# Nanobody changes against a YdhG-like domain-containing protein

Target, a YdhG-like domain-containing protein: MATTFADVDEYIAALPEDVRPLLEGIRRSVRTVVPDVGETISYAMPTFLLDGQPLLHVAAWKKHIGVYPLPAMDDDLARDVEPFRGAKDTMRLPLDAVPYELFERVLAAMLQQRRAGVG

Starting nanobody, numbered sequentially along the chain: QLQLVESGGGLVQAGGSLRLSCTASGFAHVMGWFRQGPGKEREFVASIGVYYGFADYADSVKGRFTISRDNAKNTLYLQMNSLKSEDTAVYYCAATRSDDNIGEDLPDNYDYWGKGTRVTVSS

A model of the two together, with the target as the first chain:
Amino acid sequence: MATTFADVDEYIAALPEDVRPLLEGIRRSVRTVVPDVGETISYAMPTFLLDGQPLLHVAAWKKHIGVYPLPAMDDDLARDVEPFRGAKDTMRLPLDAVPYELFERVLAAMLQQRRAGVG
Amino acid sequence: QLQLVESGGGLVQAGGSLRLSCTASGFAHVMGWFRQGPGKEREFVASIGVYYGFADYADSVKGRFTISRDNAKNTLYLQMNSLKSEDTAVYYCAATRSDDNIGEDLPDNYDYWGKGTRVTVSS
């Protein structure tokens, strides 16, 4: 049977026991960088909101957590993110070694892009 | 090459039920159902991620349709209840081997398509 979710807590509860703390860690990183961030479910995945607008989506897959979409990044950040890029504007966070510090740098770039774009 | 074969379409009275099936010849990360009514563009109905079974639905079918999958038979299902005349369409099974796409409601994100099965809902 297919599973749908009312909120991020339900999404995380549906994950395997060993994946749940990884997603909670991602959630914690988001809240650290964006303290007033909102949460919802969109596209059947956790969606984090800044000022009521989607900032990013995350989803658990078999071997990684996907992050959508990547922001504009300077050359240094883009180089560091390159080993983790998926197709299009995605970042893959491996379940066996989630790069939380790199992810937080990407989050900061998302926030900077939102402020510059006034959008 | 992934092949998708739909079945289960037919004629049904409004308020009735029908179950569509789609057998896949191989692995996909996401499978879904789309439909195309007369003179309309193909529209999203429902999707399911194969690994965790997480699903999404178009607003027009929420509460009436249920997507599911039988992993042993490699078969996708769409249980359609409380059918309305507006549900009349050719229903297509779709799949992608990508786990990098967002917007599972977008047909362009699916690489493989079945031939479709016709559902007609009469008053």

All structures and binding changes described here are a computational model's predictions, not experimental observations.

## F54V

Under F54V, predicted affinity for the target goes down, so the starting nanobody remains the working design. Phe54, in the binder's CDR2 loop, rests against a hydrophobic patch formed by target Phe5, Tyr11, Ala14 and Leu15. With valine, no reliable binding pose emerges. Valine is nonpolar too, but probably too short to cover the patch as the ring does.

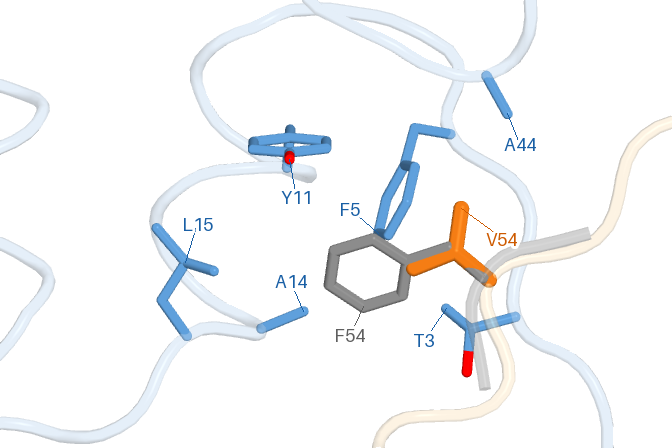
F54V laid onto the earlier design's pose, with the old side chain in gray, the new one in orange and target residues including Phe5, Tyr11 and Leu15 in blue. Here and below, any dashes link polar atoms that lie close in one sampled model; the discussion ignores those that don't recur across predictions.

## I102V

Introduced into the binder, I102V lowers the computed affinity and is not kept. Ile102, in CDR3, lies against target Tyr43, Met45 and His57, whereas the mutant's placement is uncertain. Valine keeps the branched shape but is one carbon smaller, which suggests that this contact needs isoleucine's full reach.

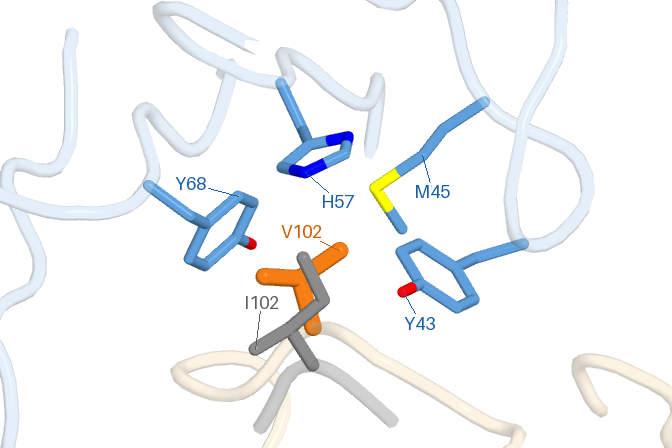
I102V beside target Tyr43, Met45, His57 and Tyr68.

## F54Y

Following F54Y, the modelled complex is far less stable, and the binder keeps Phe54. The change adds only a hydroxyl to the ring that meets target Phe5, Tyr11, Ala14 and Leu15, yet the mutant cannot be positioned with confidence. The patch may offer that group neither room nor a hydrogen-bond partner.

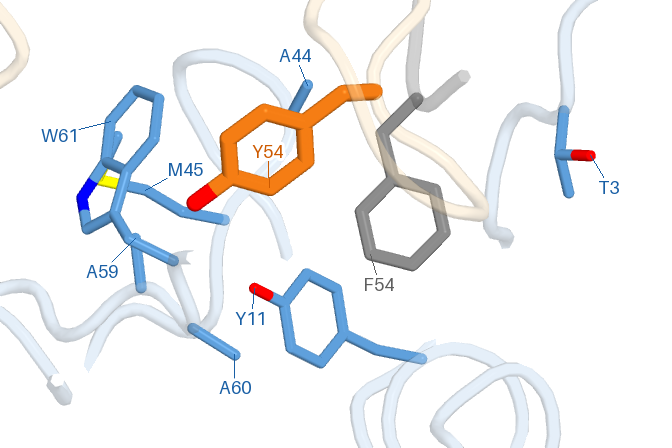
F54Y laid onto the earlier pose, near target Tyr11, Ala44, Met45 and Ala60.

## D99E

Under D99E, predicted affinity rises sharply, and this mutant becomes the working design. In CDR3, Asp99 sits against target Trp61 and His64, makes backbone hydrogen bonds to Trp61 and Tyr68, and forms a salt bridge with Arg92. Glu99 keeps the packing and the Tyr68 bond but loses the Trp61 bond and the salt bridge. Nearby, binder Asp100 gains a backbone hydrogen bond to target Thr90, while binder Ile102 leaves target Met45. The longer acid may let the loop settle more comfortably, but the contacts alone do not explain so large a gain.

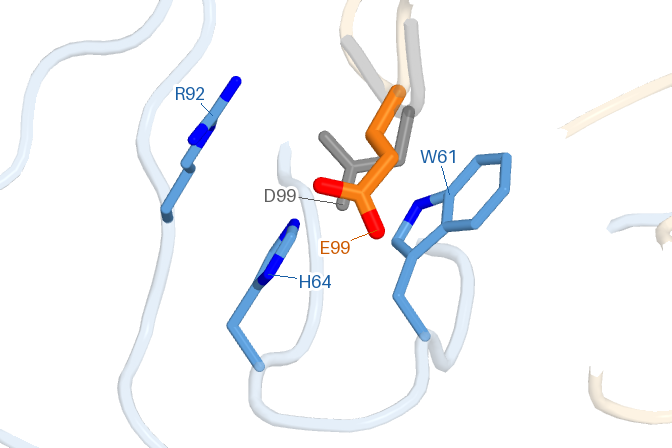
D99E with target Trp61, His64 and Arg92.

## Y51F

Introduced into the binder, Y51F leaves the expected affinity about the same and is not carried forward. Either ring at this CDR2 position leans on target Lys62, and in the mutant binder Ile102 regains target Met45. The hydroxyl seems dispensable, as would be expected if the ring mainly meets the lysine's hydrocarbon stem.

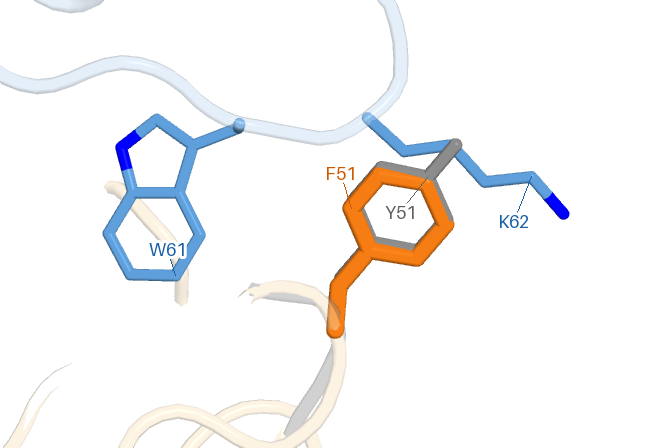
Y51F next to target Trp61 and Lys62.

## H29V

Following H29V, the complex is predicted to be about equally stable, and the working design keeps His29. This CDR1 residue only grazes target Trp61, as does the valine replacing it. The position is probably too peripheral for this swap to matter.

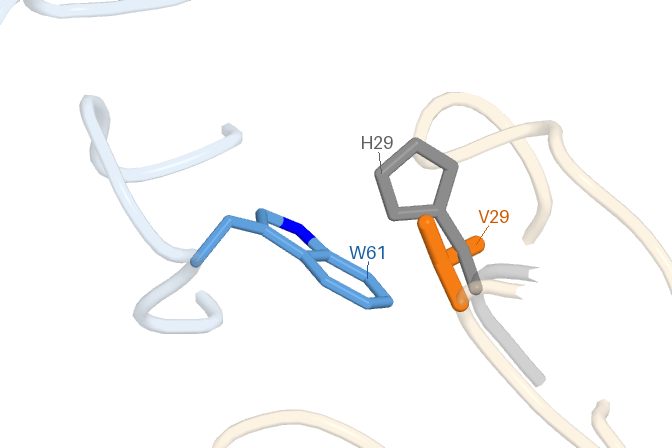
H29V near target Trp61.

## N101E

Under N101E, computed affinity drops steeply, so the change is discarded. Asn101, in CDR3, hydrogen-bonds to Lys88 in a target loop. Glutamate might seem a natural partner for lysine, but the mutant has no dependable pose. Its extra length may spoil the geometry, or a third consecutive acid after binder Glu99 and Asp100 may strain the loop.

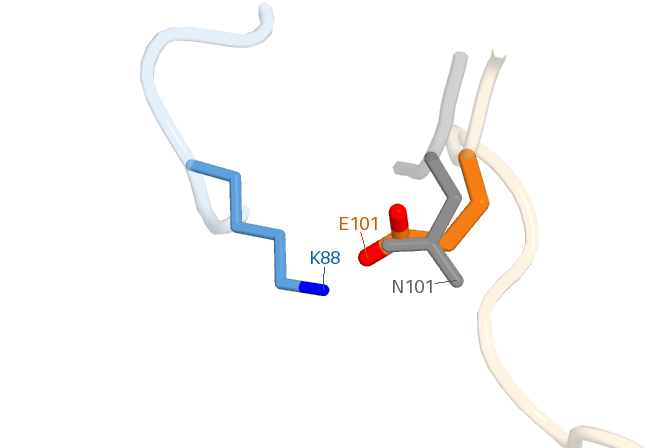
N101E laid onto the earlier pose, beside target Lys88.

## Y51F/S98N

Introduced together, Y51F and S98N severely compromise predicted affinity, and neither is kept. Phe51 still meets target Lys62, while CDR3 residue 98 trades a faint contact with target Trp61 for one with Ala87. Binder Asp100 loses its bond to target Thr90, and binder Ile102 exchanges target Tyr43 for Met45. Since Y51F alone is about neutral, S98N is the likelier cause, perhaps by shifting CDR3.

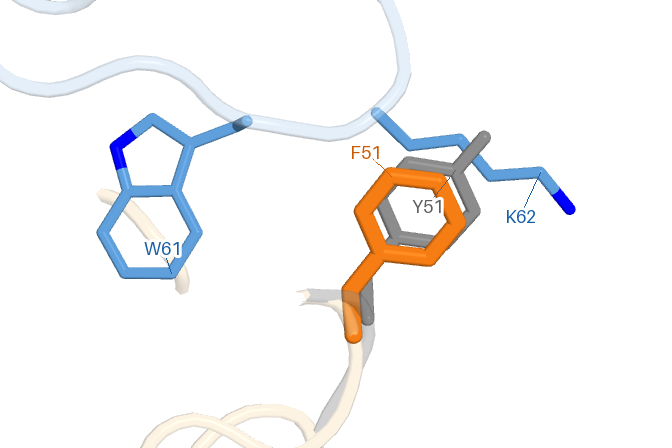
The Y51F change of this pair, with target Trp61 and Lys62.

## S98D/G103F

Following S98D/G103F, both in CDR3, the modelled complex is much less stable, and the pair is dropped. Asp98 skims target Lys88 instead of Trp61. Phe103 settles against target Tyr43 and His57, where glycine hardly reaches Tyr43. However, binder Val30 and Glu99 both lose their packing with target Trp61, and binder Ile102 again swaps Tyr43 for Met45. New contacts apparently come at the expense of established ones, though neither change can be blamed individually.

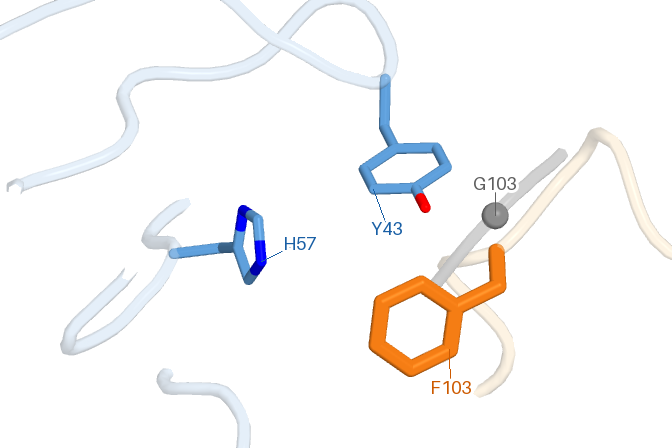
The G103F change of this pair, with target Tyr43 and His57.

## G49I

Under G49I, predicted affinity goes up, and the change joins D99E in the working design. Gly49, in CDR2, has no consistent contact with the target, whereas isoleucine reaches target Trp61. It plausibly fills a gap beside the large indole ring, adding nonpolar contact without displacing its neighbours.

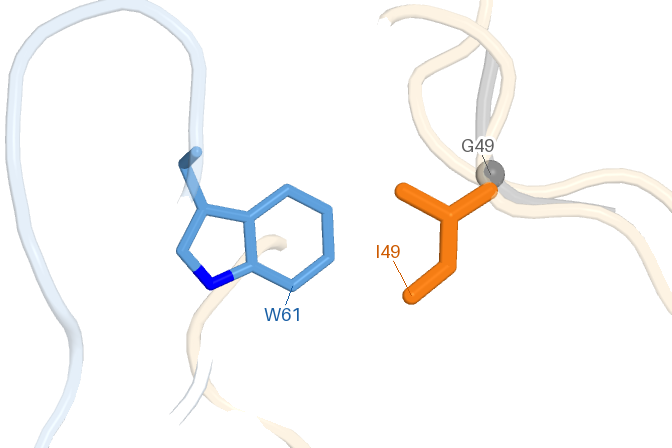
G49I beside target Trp61.

## E99L

Introduced into the binder, E99L greatly weakens computed affinity, so Glu99 stays. The glutamate lies against target Trp61 and His64 and makes a backbone hydrogen bond to Tyr68, while the leucine mutant finds no convincing pose. Both acids support a defined interface here, so the site seems to prefer a polar, negative side chain, possibly because target Arg92 is close.

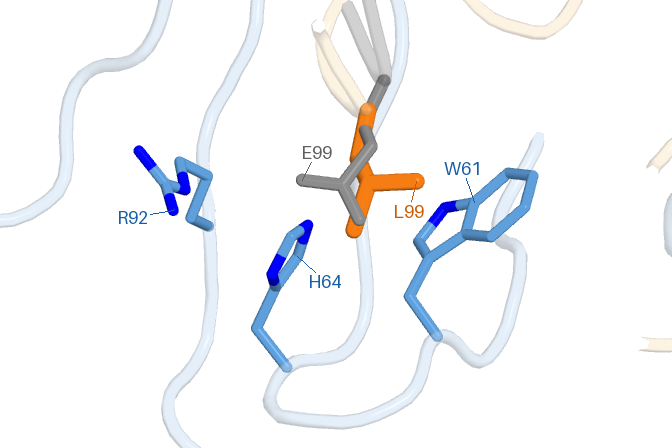
E99L with target Trp61, His64 and Arg92.

## D100F

Following D100F, the complex is predicted to be far less stable, and the change is not kept. Asp100, in CDR3, fits against the target loop at Gly86, Ala87 and Thr90, hydrogen-bonds with the last two, and forms a salt bridge with target Arg92. The mutant's pose is unresolved. A phenyl ring supplies neither the charge nor the side-chain hydrogen bonding, and it is probably too bulky as well.

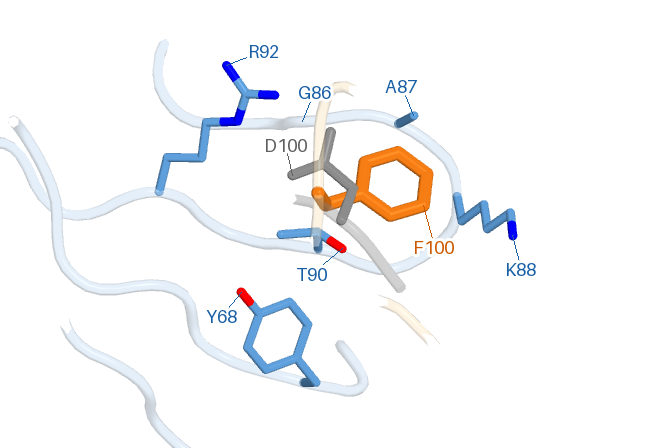
D100F laid onto the earlier pose, among target Gly86, Ala87, Thr90 and Arg92.

## F54Q

Under F54Q, expected affinity falls a long way, and Phe54 is retained. Without the ring against target Phe5, Tyr11, Ala14 and Leu15, the binder is not reliably placed. A flexible polar amide is presumably a poor match for this patch. Together with valine and tyrosine, it suggests a need for a side chain that is both large and wholly nonpolar.

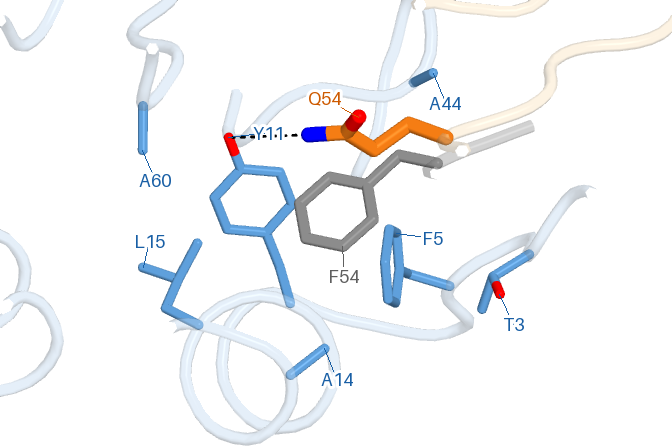
F54Q facing target Phe5, Tyr11, Ala14 and Leu15.

## Y52A/D56T

Introduced as a pair, Y52A and D56T give a much poorer predicted affinity and are set aside. Tyr52, in CDR2, contacts target Leu15, Pro16, Ala60 and Trp61 and hydrogen-bonds to the Trp61 backbone. Binder Asp56, a little further along, only brushes target Tyr43 and Ala44. The mutant yields no trustworthy pose. Losing the tyrosine is the more plausible cause, but this mutant does not separate the two changes.

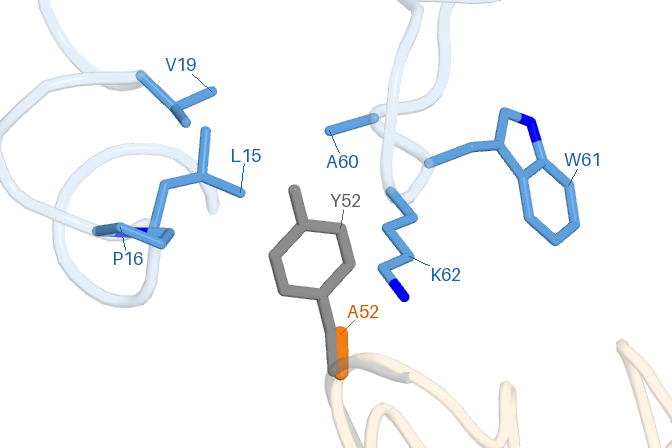
The Y52A change laid onto the earlier pose, with target Leu15, Pro16, Ala60 and Trp61.

## H29S/E104L

Following H29S/E104L, the modelled complex is more stable, and both changes enter the working design. Ser29, like histidine, makes only glancing contact with target Trp61. In CDR3, Glu104 scarcely meets target Tyr43, whereas Leu104 rests on Met45. Binder Asp56 also closes up against target Tyr43. Leucine suits methionine's nonpolar side chain and may account for the gain, although neither change is tested alone.

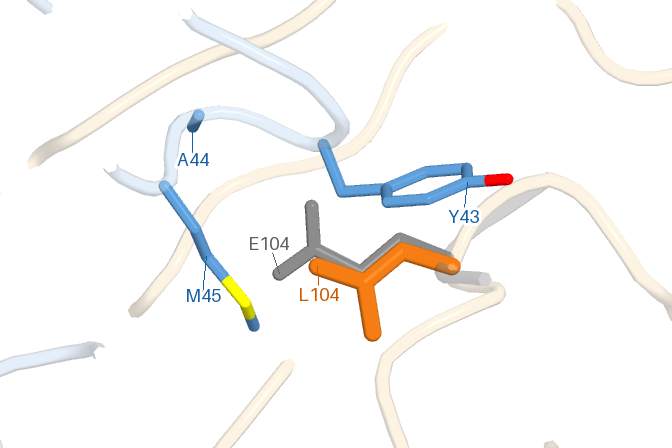
The E104L change of this pair, with target Tyr43, Ala44 and Met45.

## I49N/G103P

Under I49N/G103P, computed affinity holds roughly steady, and the working design is unchanged. Asn49 preserves the contact with target Trp61, and Pro103 meets target Tyr43 more fully than glycine does. Meanwhile, binder Asn101 loses its hydrogen bond to target Lys88, and binder Ile102 loses target Tyr43 and His57. Gains and losses may cancel, so neither change is necessarily neutral by itself.

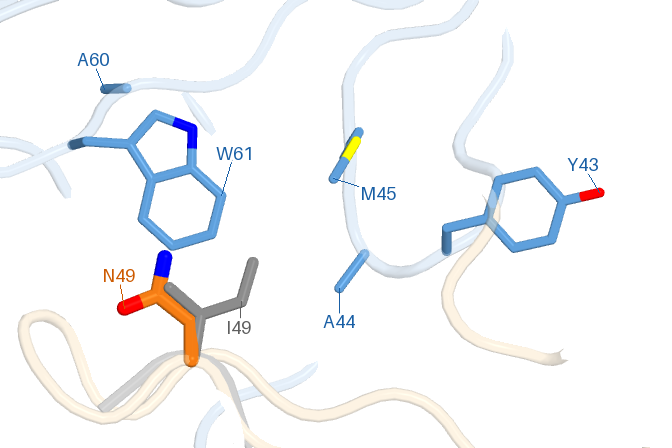
The I49N change of this pair, near target Tyr43, Met45, Ala60 and Trp61.

## Y52G

Introduced into the binder, Y52G cuts predicted affinity drastically and is not kept. Glycine holds none of the tyrosine's contacts with target Leu15, Pro16, Ala60 and Trp61, including the hydrogen bond to the Trp61 backbone. Binder Tyr51 picks up Ala60 and Trp61 but evidently cannot compensate. This single change supports the idea that Tyr52 is an anchor, though glycine may also loosen the loop.

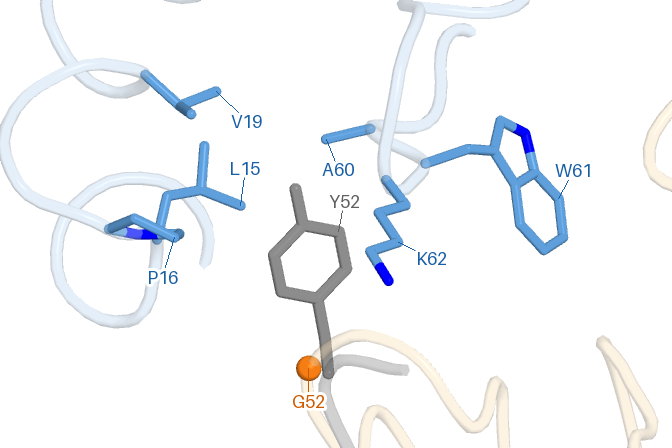
Y52G with target Leu15, Pro16, Ala60 and Trp61.

## Y51W

Following Y51W, the complex is expected to be about as stable as before, and the binder keeps Tyr51. Tryptophan lies against target Lys62, as tyrosine does, and finds no further partner. All three aromatic residues behave alike here, suggesting that this contact is insensitive to ring size.

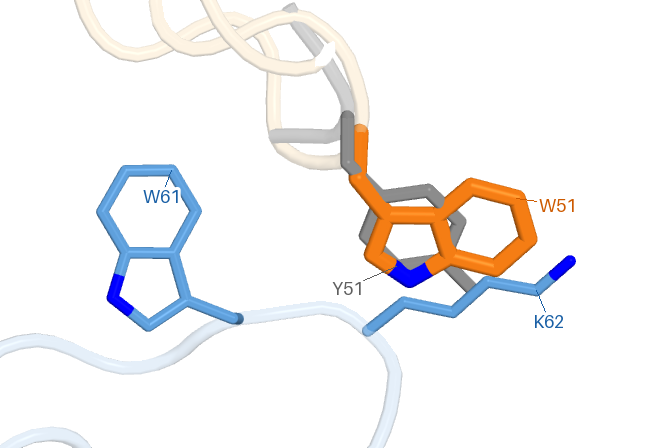
Y51W next to target Trp61 and Lys62.

## H29S/G49I/D99E/E104L

The best design overall carries H29S/G49I/D99E/E104L. Its interface is modelled with confidence, and its predicted binding is far better than the starting nanobody's.

Final sequence: QLQLVESGGGLVQAGGSLRLSCTASGFASVMGWFRQGPGKEREFVASIIVYYGFADYADSVKGRFTISRDNAKNTLYLQMNSLKSEDTAVYYCAATRSEDNIGLDLPDNYDYWGKGTRVTVSS

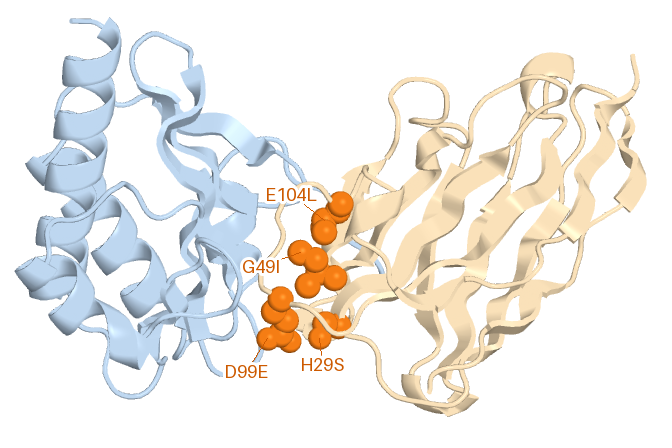
The whole final complex, with the target in pale blue, the binder in pale orange and the side chains that differ from the start as orange spheres.

## What the predictions favor

In the binder's CDR2, the predictions favor two aromatic anchors: phenylalanine at 54 for the target's Phe5, Tyr11, Ala14 and Leu15 patch, and tyrosine at 52 for target Leu15, Pro16, Ala60 and Trp61. Beside them, binder Gly53 and Ala55 pair backbone to backbone with target Thr3. Position 49 benefits from a side chain that reaches target Trp61, such as isoleucine.

In CDR3, they favor a polar stretch followed by a nonpolar one. Glutamate suits 99, against target Trp61 and His64, with aspartate at 100 for Arg92 and asparagine at 101 for Lys88. Isoleucine at 102 covers target Tyr43, Met45, His57 and Tyr68. Leucine at 104, favored in combination with Ser29, adds contact with target Met45.

Binder position 51 accepts each aromatic residue tried, and 29 also appears tolerant. The predictions argue against shrinking 52, 54 or 102, adding polarity at 54, replacing the acids at 99 or 100 with hydrophobic residues, and placing glutamate at 101. Serine is the safer choice at 98, since both double mutants that replace it are predicted to bind far more weakly.